The target is a PadR family transcriptional regulator from Micrococcales. Its site spans a helical face (Thr45, Asp48, Gln58, Tyr59, His62, Met63), the Gly49 to His52 loop, and an N-terminal stretch including Phe5, Pro6 and Phe7.

Target: MNMRFPFSLGVKHRLSGHVMIEPMKEPGALREWQRGVLSPGVLATLADGAAHGYAIAQYLQHMGIGSLKVGILYPVLNRLEADGLVNSHWSEGDRGPGKKVFEITVLGSQQLQSMREEWPRFATAVANLLDADVARPQN

The starting nanobody, our first baseline: QVQLQESGGGLVQAGGSLRLSCAASGNIFSLNIMGWYRQAPGKEREFVAGILGRQTDYADSVKGRFTISRDNAKNTVYLQMNSLKPEDTAVYYCAAYDFNEDRDYWGQGTQVTVSS

Structure prediction before any mutation:
């Protein structure tokens, strides 16, 4: 019985009814895109709340970024911390060992704001490059 | 300790509207999902609507009639219920999921009764 609130509503529970079953073998190009957006994705997640690495990965998955390995995420977190965009501290866990909790800094928030302001232009450029109708100009 | 407090339930005629509110208090991390479930007499509790960041999801039976929204400053979620039907009669429960604690929280419920 799926009485647990989170994600019982998500795309996973509706895939068999309304969307094609997608192959899960190799997410080649998608994986490259995920890596390209991890920095802004992590900053946006932490702007919504401080979180340990597993929580960040789950949040990004639920926001539609796709499945992420924690091992890919931690190098990004470490670089963001070295750049002063996030801080971390250890906290005691309720049901296990303590976890490293990350939070966004003032500098990180400023960087995220700049990314949010520039993203629409970048996203439009990518869409134009990938648009099949644009790639078929008339003679 | 996290507490969820619902308000806004009551009696309304079919075709009418109600707005439910749910305020979260206590030590919930801001990284959370909030939403609404409902349970009619003799039936199982069912999902109604949920909100995660800016993303929303709805049960098919309420799409187009119900709208979930969130005020992050007040840590409060709302359910605007329009075009109410007798079939919407139920106890409505607020729920929250904390990503960091991997834990659910539930309110006590508020009765919504839609008369024909």
């Amino acid at each position: 019985m799926n009485m647990r609130f989170p994600f019982s509503l998500g795309v996973k529970h509706r895939l068999s009814g309304h969307v094609m079953i997608e192959p899960m073998k190799e997410p080649g190009a998608l994986r490259e895109w995920q890596r390209g957006v991890l920095s802004p994705g992590v900053l946006a997640t932490l702007a919504d709340g401080a979180a340990h690495g597993y929580a960040i990965a789950q949040y990004l998955q639920h926001m539609g970024i796709g499945s992420l390995k924690v091992g890919i995420l931690y190098p990004v977190l470490n670089r963001l911390e070295a750049d002063g965009l996030v801080n971390s501290h250890w906290s005691e866990g309720d049901r296990g060992p303590g976890k490293k909790v990350f939070e966004i800094t003032v500098l990180g928030s400023q960087q995220l704001q700049s990314m949010r302001e520039e993203w629409p232009r970048f996203a439009t450029a990518v869409a134009n490059l990938l648009d099949a109708d644009v790639a078929r100009p008339q003679n | 300790q996290v507490q969820l407090q619902e308000s806004g339930g009551g009696l309304v005629q079919a075709g009418g509207s109600l707005r439910l509110s749910c305020a979260a208090s206590g030590n919930i991390f801001s990284l959370n999902i909030m939403g609404w479930y409902r349970q009619a007499p003799g039936k199982e509790r069912e999902f109604v609507a949920g909100i995660l960041g800016r993303q929303t999801d709805y049960a098919d039976s309420v799409k187009g009639r119900f709208t979930i929204s969130r005020d992050n400053a007040k840590n409060t979620v709302y359910l605007q219920m329009n075009s109410l039907k007798p079939e919407d009669t139920a106890v409505y429960y607020c729920a929250a999921y904390d990503f960091n604690e991997d834990r659910d929280y539930w309110g006590q419920g508020t009765q919504v009764t839609v008369s024909s």

Numbering is sequential along each chain, not by an antibody scheme. Edited residues are the binder's, and their partners are the target's. All structures and changes in binding are computed, not measured.

## Design 1: L31G, D57S, N100K

Leu31 rests on Thr45, Asp48 and Tyr59, while Asp57 has no regular partner. Asn100 lies against Ala51 and hydrogen bonds to the backbone of Ala50 and His52. This variant is predicted to be a much weaker binder than the baseline. No reliable pose emerges, plausibly because two anchors go at once.

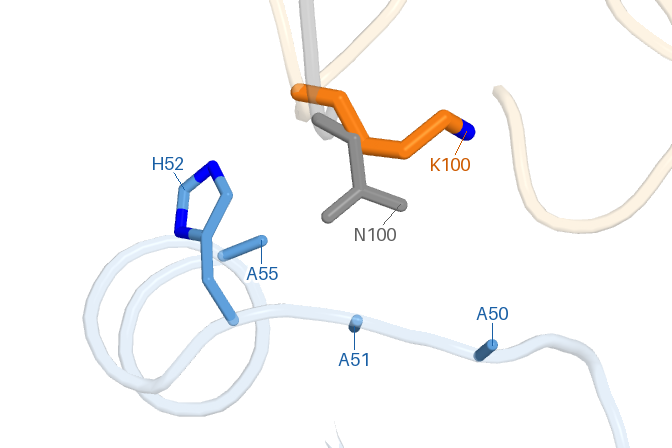
N100K on the baseline pose near target Ala50 and His52, with the old side chain gray, the new orange and the target blue. Here and below, any dashes link polar atoms that lie close in one sampled model; the text goes by what most predictions agree on, which may be fewer bonds.

## Design 2: G53M, D57E, F99R

Gly53 grazes Tyr59, Asp57 is free, and Phe99 lies against Gln58 and Tyr59. After these edits, predicted affinity is far lower. The binder finds no settled placement; arginine may be too polar for the ring's seat.

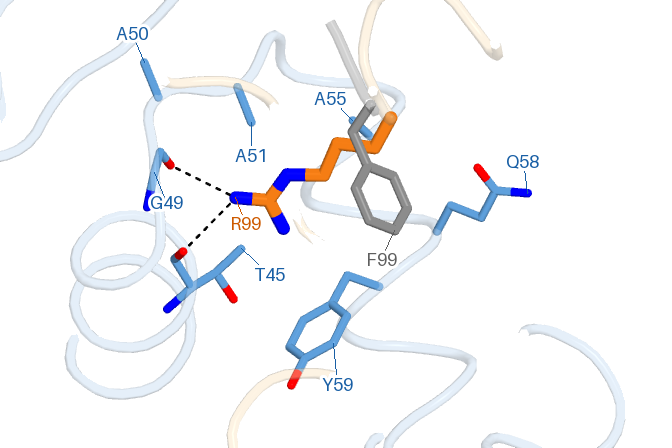
F99R near target Gln58 and Tyr59.

## Design 3: Q55L, D57K

Gln55 touches Met63, and Asp57 lacks a partner. In this model, the pair leaves the binder much better at binding, and it becomes the baseline. The pose shifts: Leu55 sits on Met63, Lys57 meets Phe7, and binder Phe47 reaches Pro6. Leucine probably suits methionine better than an amide does, though either edit could be responsible.

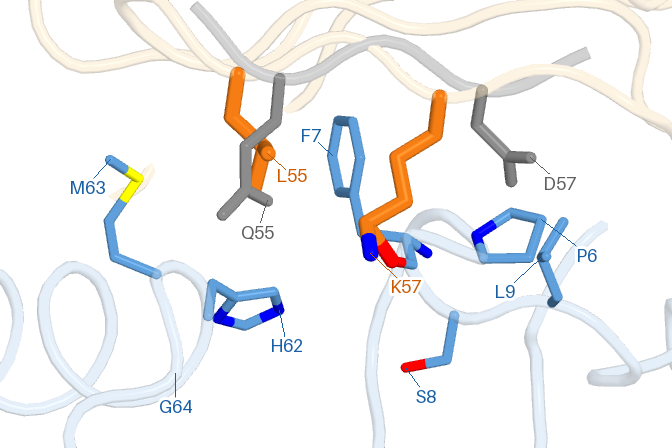
Q55L and D57K near target Met63 and Phe7.

## Design 4: G53Y, N100H

Gly53 skims Asp48 and Tyr59, while Asn100 holds the Ala50 to His52 loop. Introduced into the baseline, these edits produce a large predicted loss in binding. The pose becomes uncertain, perhaps because both rings need more room.

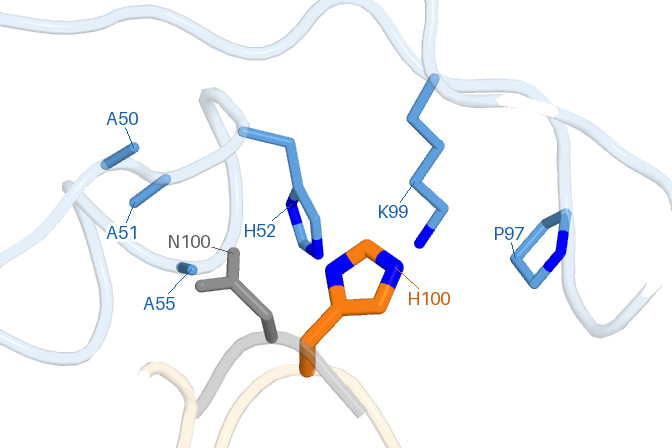
N100H on the baseline pose near target Ala50 and His52.

## Design 5: Y97L, N100L

Tyr97 brushes Phe5, and Asn100 bonds to the loop backbone. With both leucines present, modelled binding appears greatly diminished. No dependable pose results. Leucine is about asparagine's size, but its side chain cannot hydrogen bond, which may matter here.

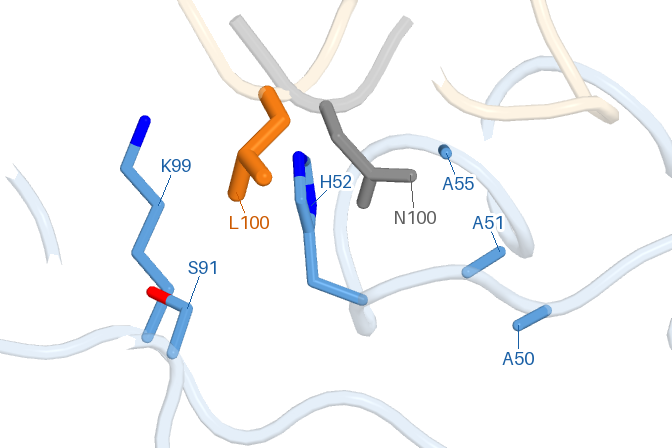
N100L near target Ala50, Ala51 and His52.

## Design 6: I33V, D104N

Ile33 contacts Phe5 and Phe7, while Asp104 is unengaged. This variant is a weaker predicted binder than the baseline. Asn104 bonds to the Met3 backbone and binder Arg45 reaches Met1, but Val33 loses Phe5. That lost packing may outweigh the additions.

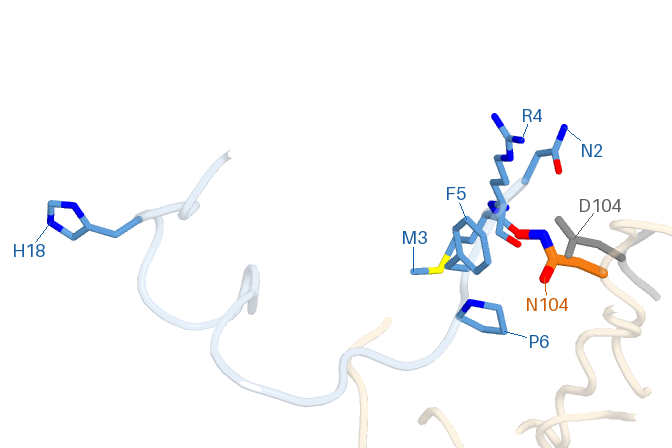
D104N near target Met3.

## Design 7: K57N, N100D, E101D

Lys57 leans on Phe7, Asn100 grips the loop, and Glu101 has no lasting contact. After these edits, computed affinity is much lower. The model cannot place the binder reliably. Aspartate keeps asparagine's shape but cannot donate a hydrogen bond to a backbone carbonyl, a possible cause.

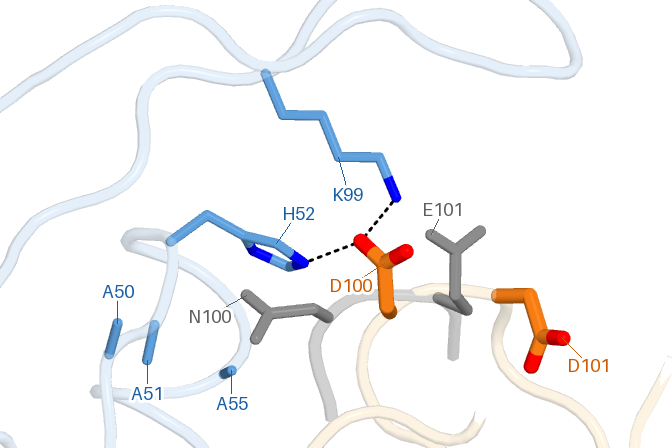
N100D and E101D near target Ala50 and His52.

## Design 8: L31H, F99I

Leu31 covers Thr45, Asp48 and Tyr59; Phe99 covers Gln58, Tyr59 and His62. In this model, the edits leave the binder far worse at binding. His31 bonds to the Thr45 backbone and Ile99 trades His62 for Ala55. The binder shifts, and its Asn100 loses packing and a hydrogen bond with target His52, probably a costly exchange.

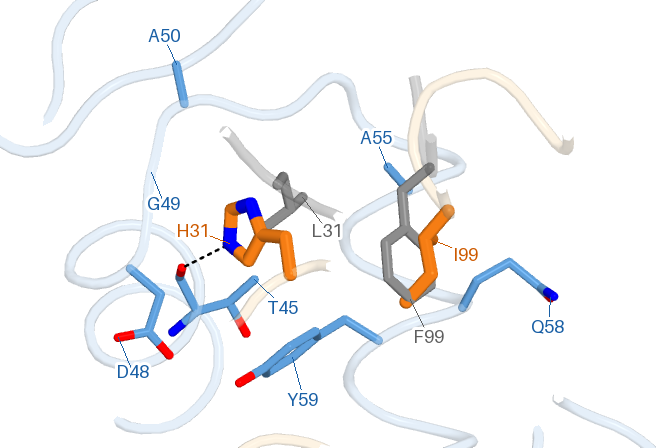
L31H and F99I near target Thr45, Ala55 and Tyr59.

## Design 9: F99I, N100D

These CDR3 neighbors hold the Tyr59 helix and the His52 loop, respectively. Together the edits produce a steep predicted loss in binding. No convincing pose remains, presumably because adjacent anchors are both disturbed.

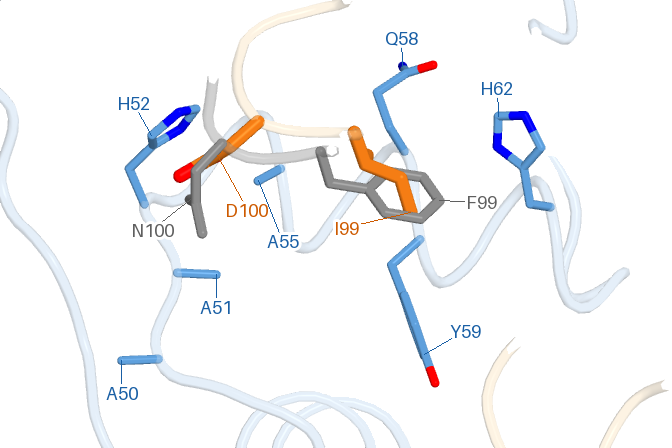
F99I and N100D on the baseline pose near target Tyr59 and His52.

## Design 10: L52F, N100T, D102P

Leu52 nestles among Phe7, Tyr59, His62 and Met63, Asn100 bonds to the loop, and Asp102 is free. With these edits present, predicted binding appears diminished. In a shifted pose, Phe52 meets Met20, Gln58 and Tyr59. Thr100 touches His52 and Lys99 without the old hydrogen bonds, whose absence likely contributes.

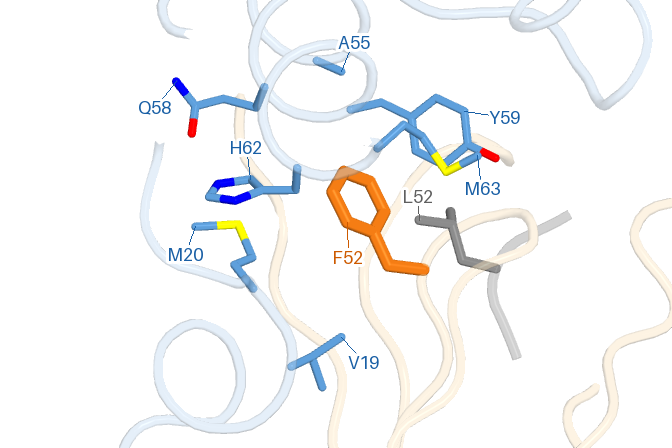
L52F near target Met20, Gln58 and Tyr59.

## Design 11: R54S, Y97W, D104E

Arg54 sits near the like-charged Arg116, Tyr97 just reaches Phe5, and Asp104 has no partner. This variant is expected to bind far more weakly than the baseline. Ser54 removes the charge pairing, Trp97 finds His62 and Glu104 finds Leu15, but binder Phe47 leaves Pro6. The larger ring may push the binder out of position.

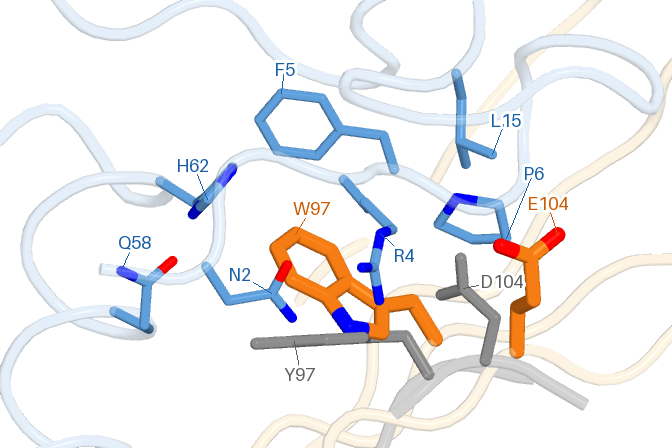
Y97W and D104E near target His62 and Leu15.

## Design 12: L52F, G53D, Y58F

Leu52 lies against Phe7, Tyr59, His62 and Met63, Gly53 is close to Asp48, and Tyr58 makes no stable contact. After these edits, predicted affinity drops sharply. The pose is unresolved; Asp53 could repel Asp48, and Phe52 could crowd the helix.

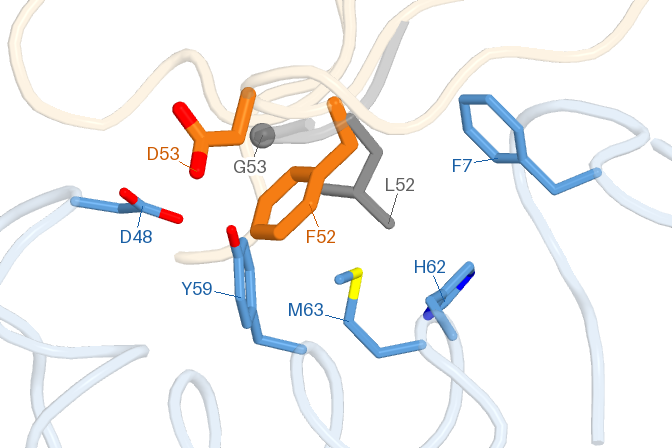
L52F and G53D on the baseline pose near target Asp48, Tyr59 and Met63.

## Design 13: S30N, L31I, I33V

Ser30 bonds to the Asp48 backbone, Leu31 touches Thr45, Asp48 and Tyr59, and Ile33 touches Phe5 and Phe7. In this model, the binder ends up about as good at binding, so the baseline stays. Asn30 loses the bond, Ile31 sits on Ala51 and Tyr59, and Val33 moves to Leu15 and Val19. New bonds from binder Tyr37 to the His13 and Leu15 backbone may offset the losses.

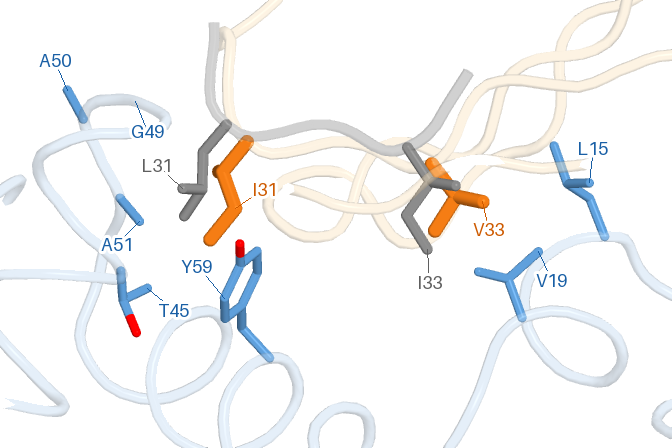
L31I and I33V near target Tyr59, Leu15 and Val19.

## Design 14: S30G, G53K, K57E

Ser30 bonds to the Asp48 backbone, Gly53 skims Asp48 and Tyr59, and Lys57 rests on Phe7. These edits produce a large predicted gain in binding, giving a new baseline. Gly30 and Glu57 give up those contacts, but Lys53 forms a salt bridge with Asp48 and lies along Met63. That is the likeliest source of the gain, despite nearby target Arg116, although no variant isolates it.

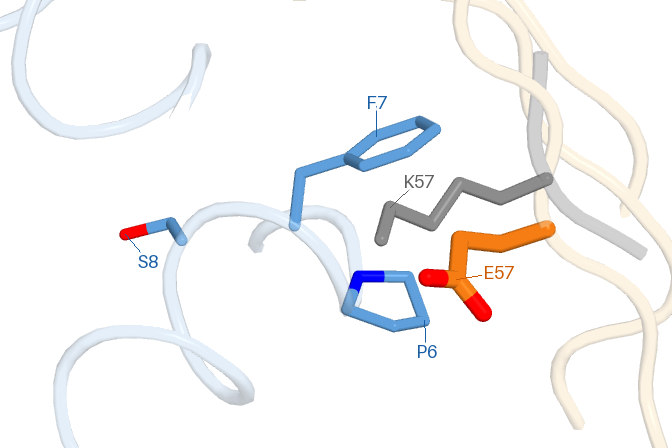
K57E near target Pro6, Phe7 and Ser8.

## Design 15: N100Q, E101V, D102Y

Asn100 bonds to Ala50 and His52, Glu101 sits near the like-charged Asp94, and Asp102 now pairs with Arg4. With these edits present, modelled binding appears reduced. Gln100 keeps only the Ala50 bond, while Tyr102 engages His52 and Tyr54. That apparently cannot replace the lost salt bridge and loop bonds.

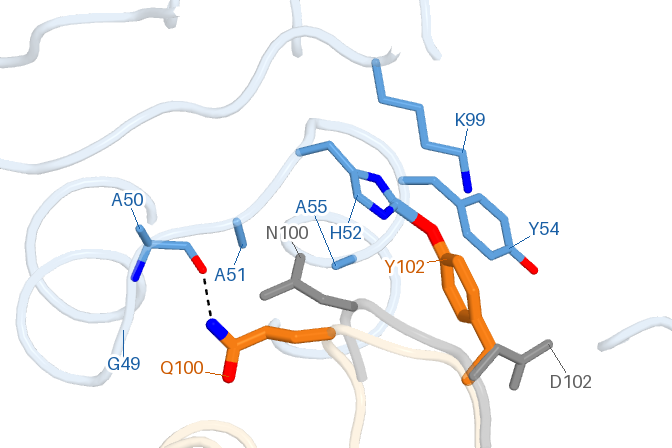
N100Q and D102Y near target Ala50, His52 and Tyr54.

## Design 16: L55H, Y97L

Leu55 sits on Met63, and Tyr97 now rests on Phe5. This variant is a far weaker predicted binder than the baseline. The pose moves and neither replacement keeps a partner, suggesting that one or both hydrophobic contacts matter.

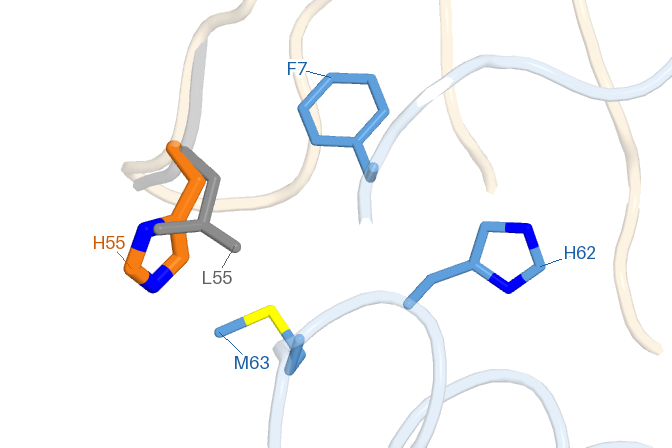
L55H near target His62 and Met63.

## Design 17: F99N, R103D

Phe99 spans Gln58, Tyr59 and His62, and Arg103 lies against Arg95. After these edits, computed affinity is far lower. Asn99 bonds to the Ala55 backbone and Asp103 loses contact. A small amide probably cannot replace the ring's broad packing.

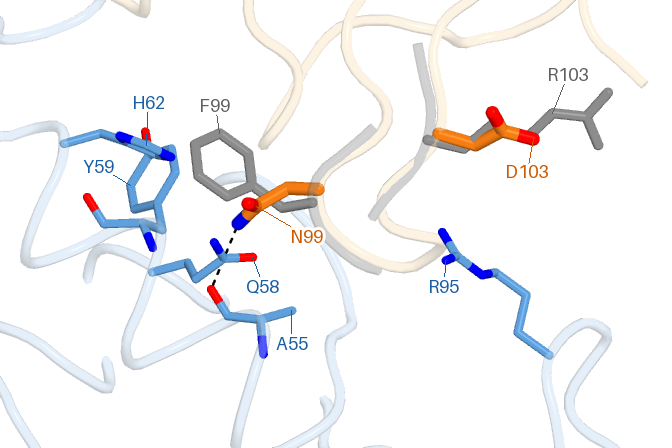
F99N and R103D near target Ala55, Tyr59 and Arg95.

## Design 18: L31P, I33V, L52V

Leu31 touches Thr45, Asp48, Ala51 and Tyr59; Ile33 touches Phe5, Phe7 and His62; Leu52 touches Tyr59, His62 and Met63. In this model, the edits leave the binder worse at binding. Pro31 loses Asp48, Val33 swaps both phenylalanines for Leu15, and Val52 loses His62. The smaller side chains likely fill the interface less well, despite new polar contacts elsewhere.

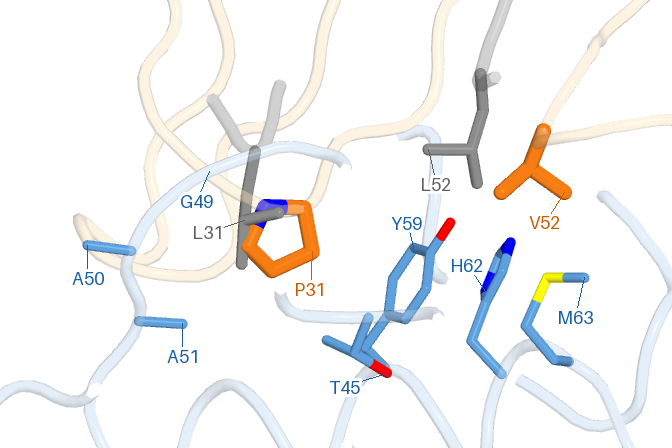
L31P and L52V near target Thr45, Tyr59 and Met63.

## What the target wants

The best overall is design 14, predicted to bind far better than the start. It carries S30G, G53K, Q55L and, by way of lysine, D57E.

Final sequence: QVQLQESGGGLVQAGGSLRLSCAASGNIFGLNIMGWYRQAPGKEREFVAGILKRLTEYADSVKGRFTISRDNAKNTVYLQMNSLKPEDTAVYYCAAYDFNEDRDYWGQGTQVTVSS

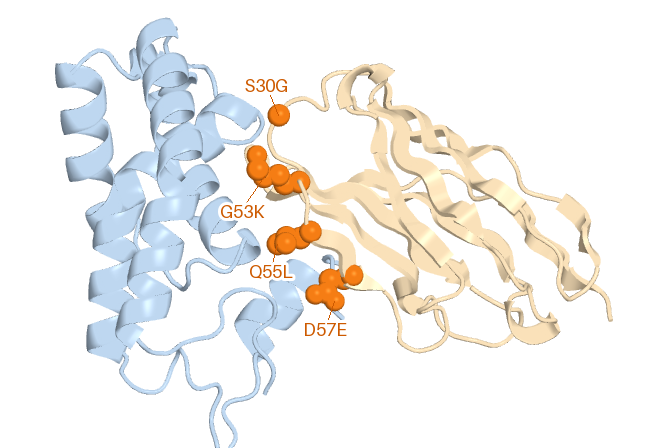
The final complex, with the target pale blue, the binder pale orange and the changed side chains as orange spheres.

The predictions favor hydrophobic coverage of the target's helical face by binder Leu31, Leu52, Leu55 and the aromatic Phe99. Binder Ile33, Tyr37, Phe47 and Tyr97 cover the target's Phe5 to Phe7 stretch. On the polar side, they favor binder Asn100 for the Ala50 and His52 backbone, Lys53 opposite target Asp48, and Asp102 opposite target Arg4. Binder positions 30 and 57 look more forgiving.

Avoid replacing binder Asn100 or Phe99: every design that does so loses predicted binding, even with close substitutes. Also be wary of an acid at binder position 53 and of trimming several hydrophobic side chains together. Every design combines edits, so these preferences for individual positions remain inferences.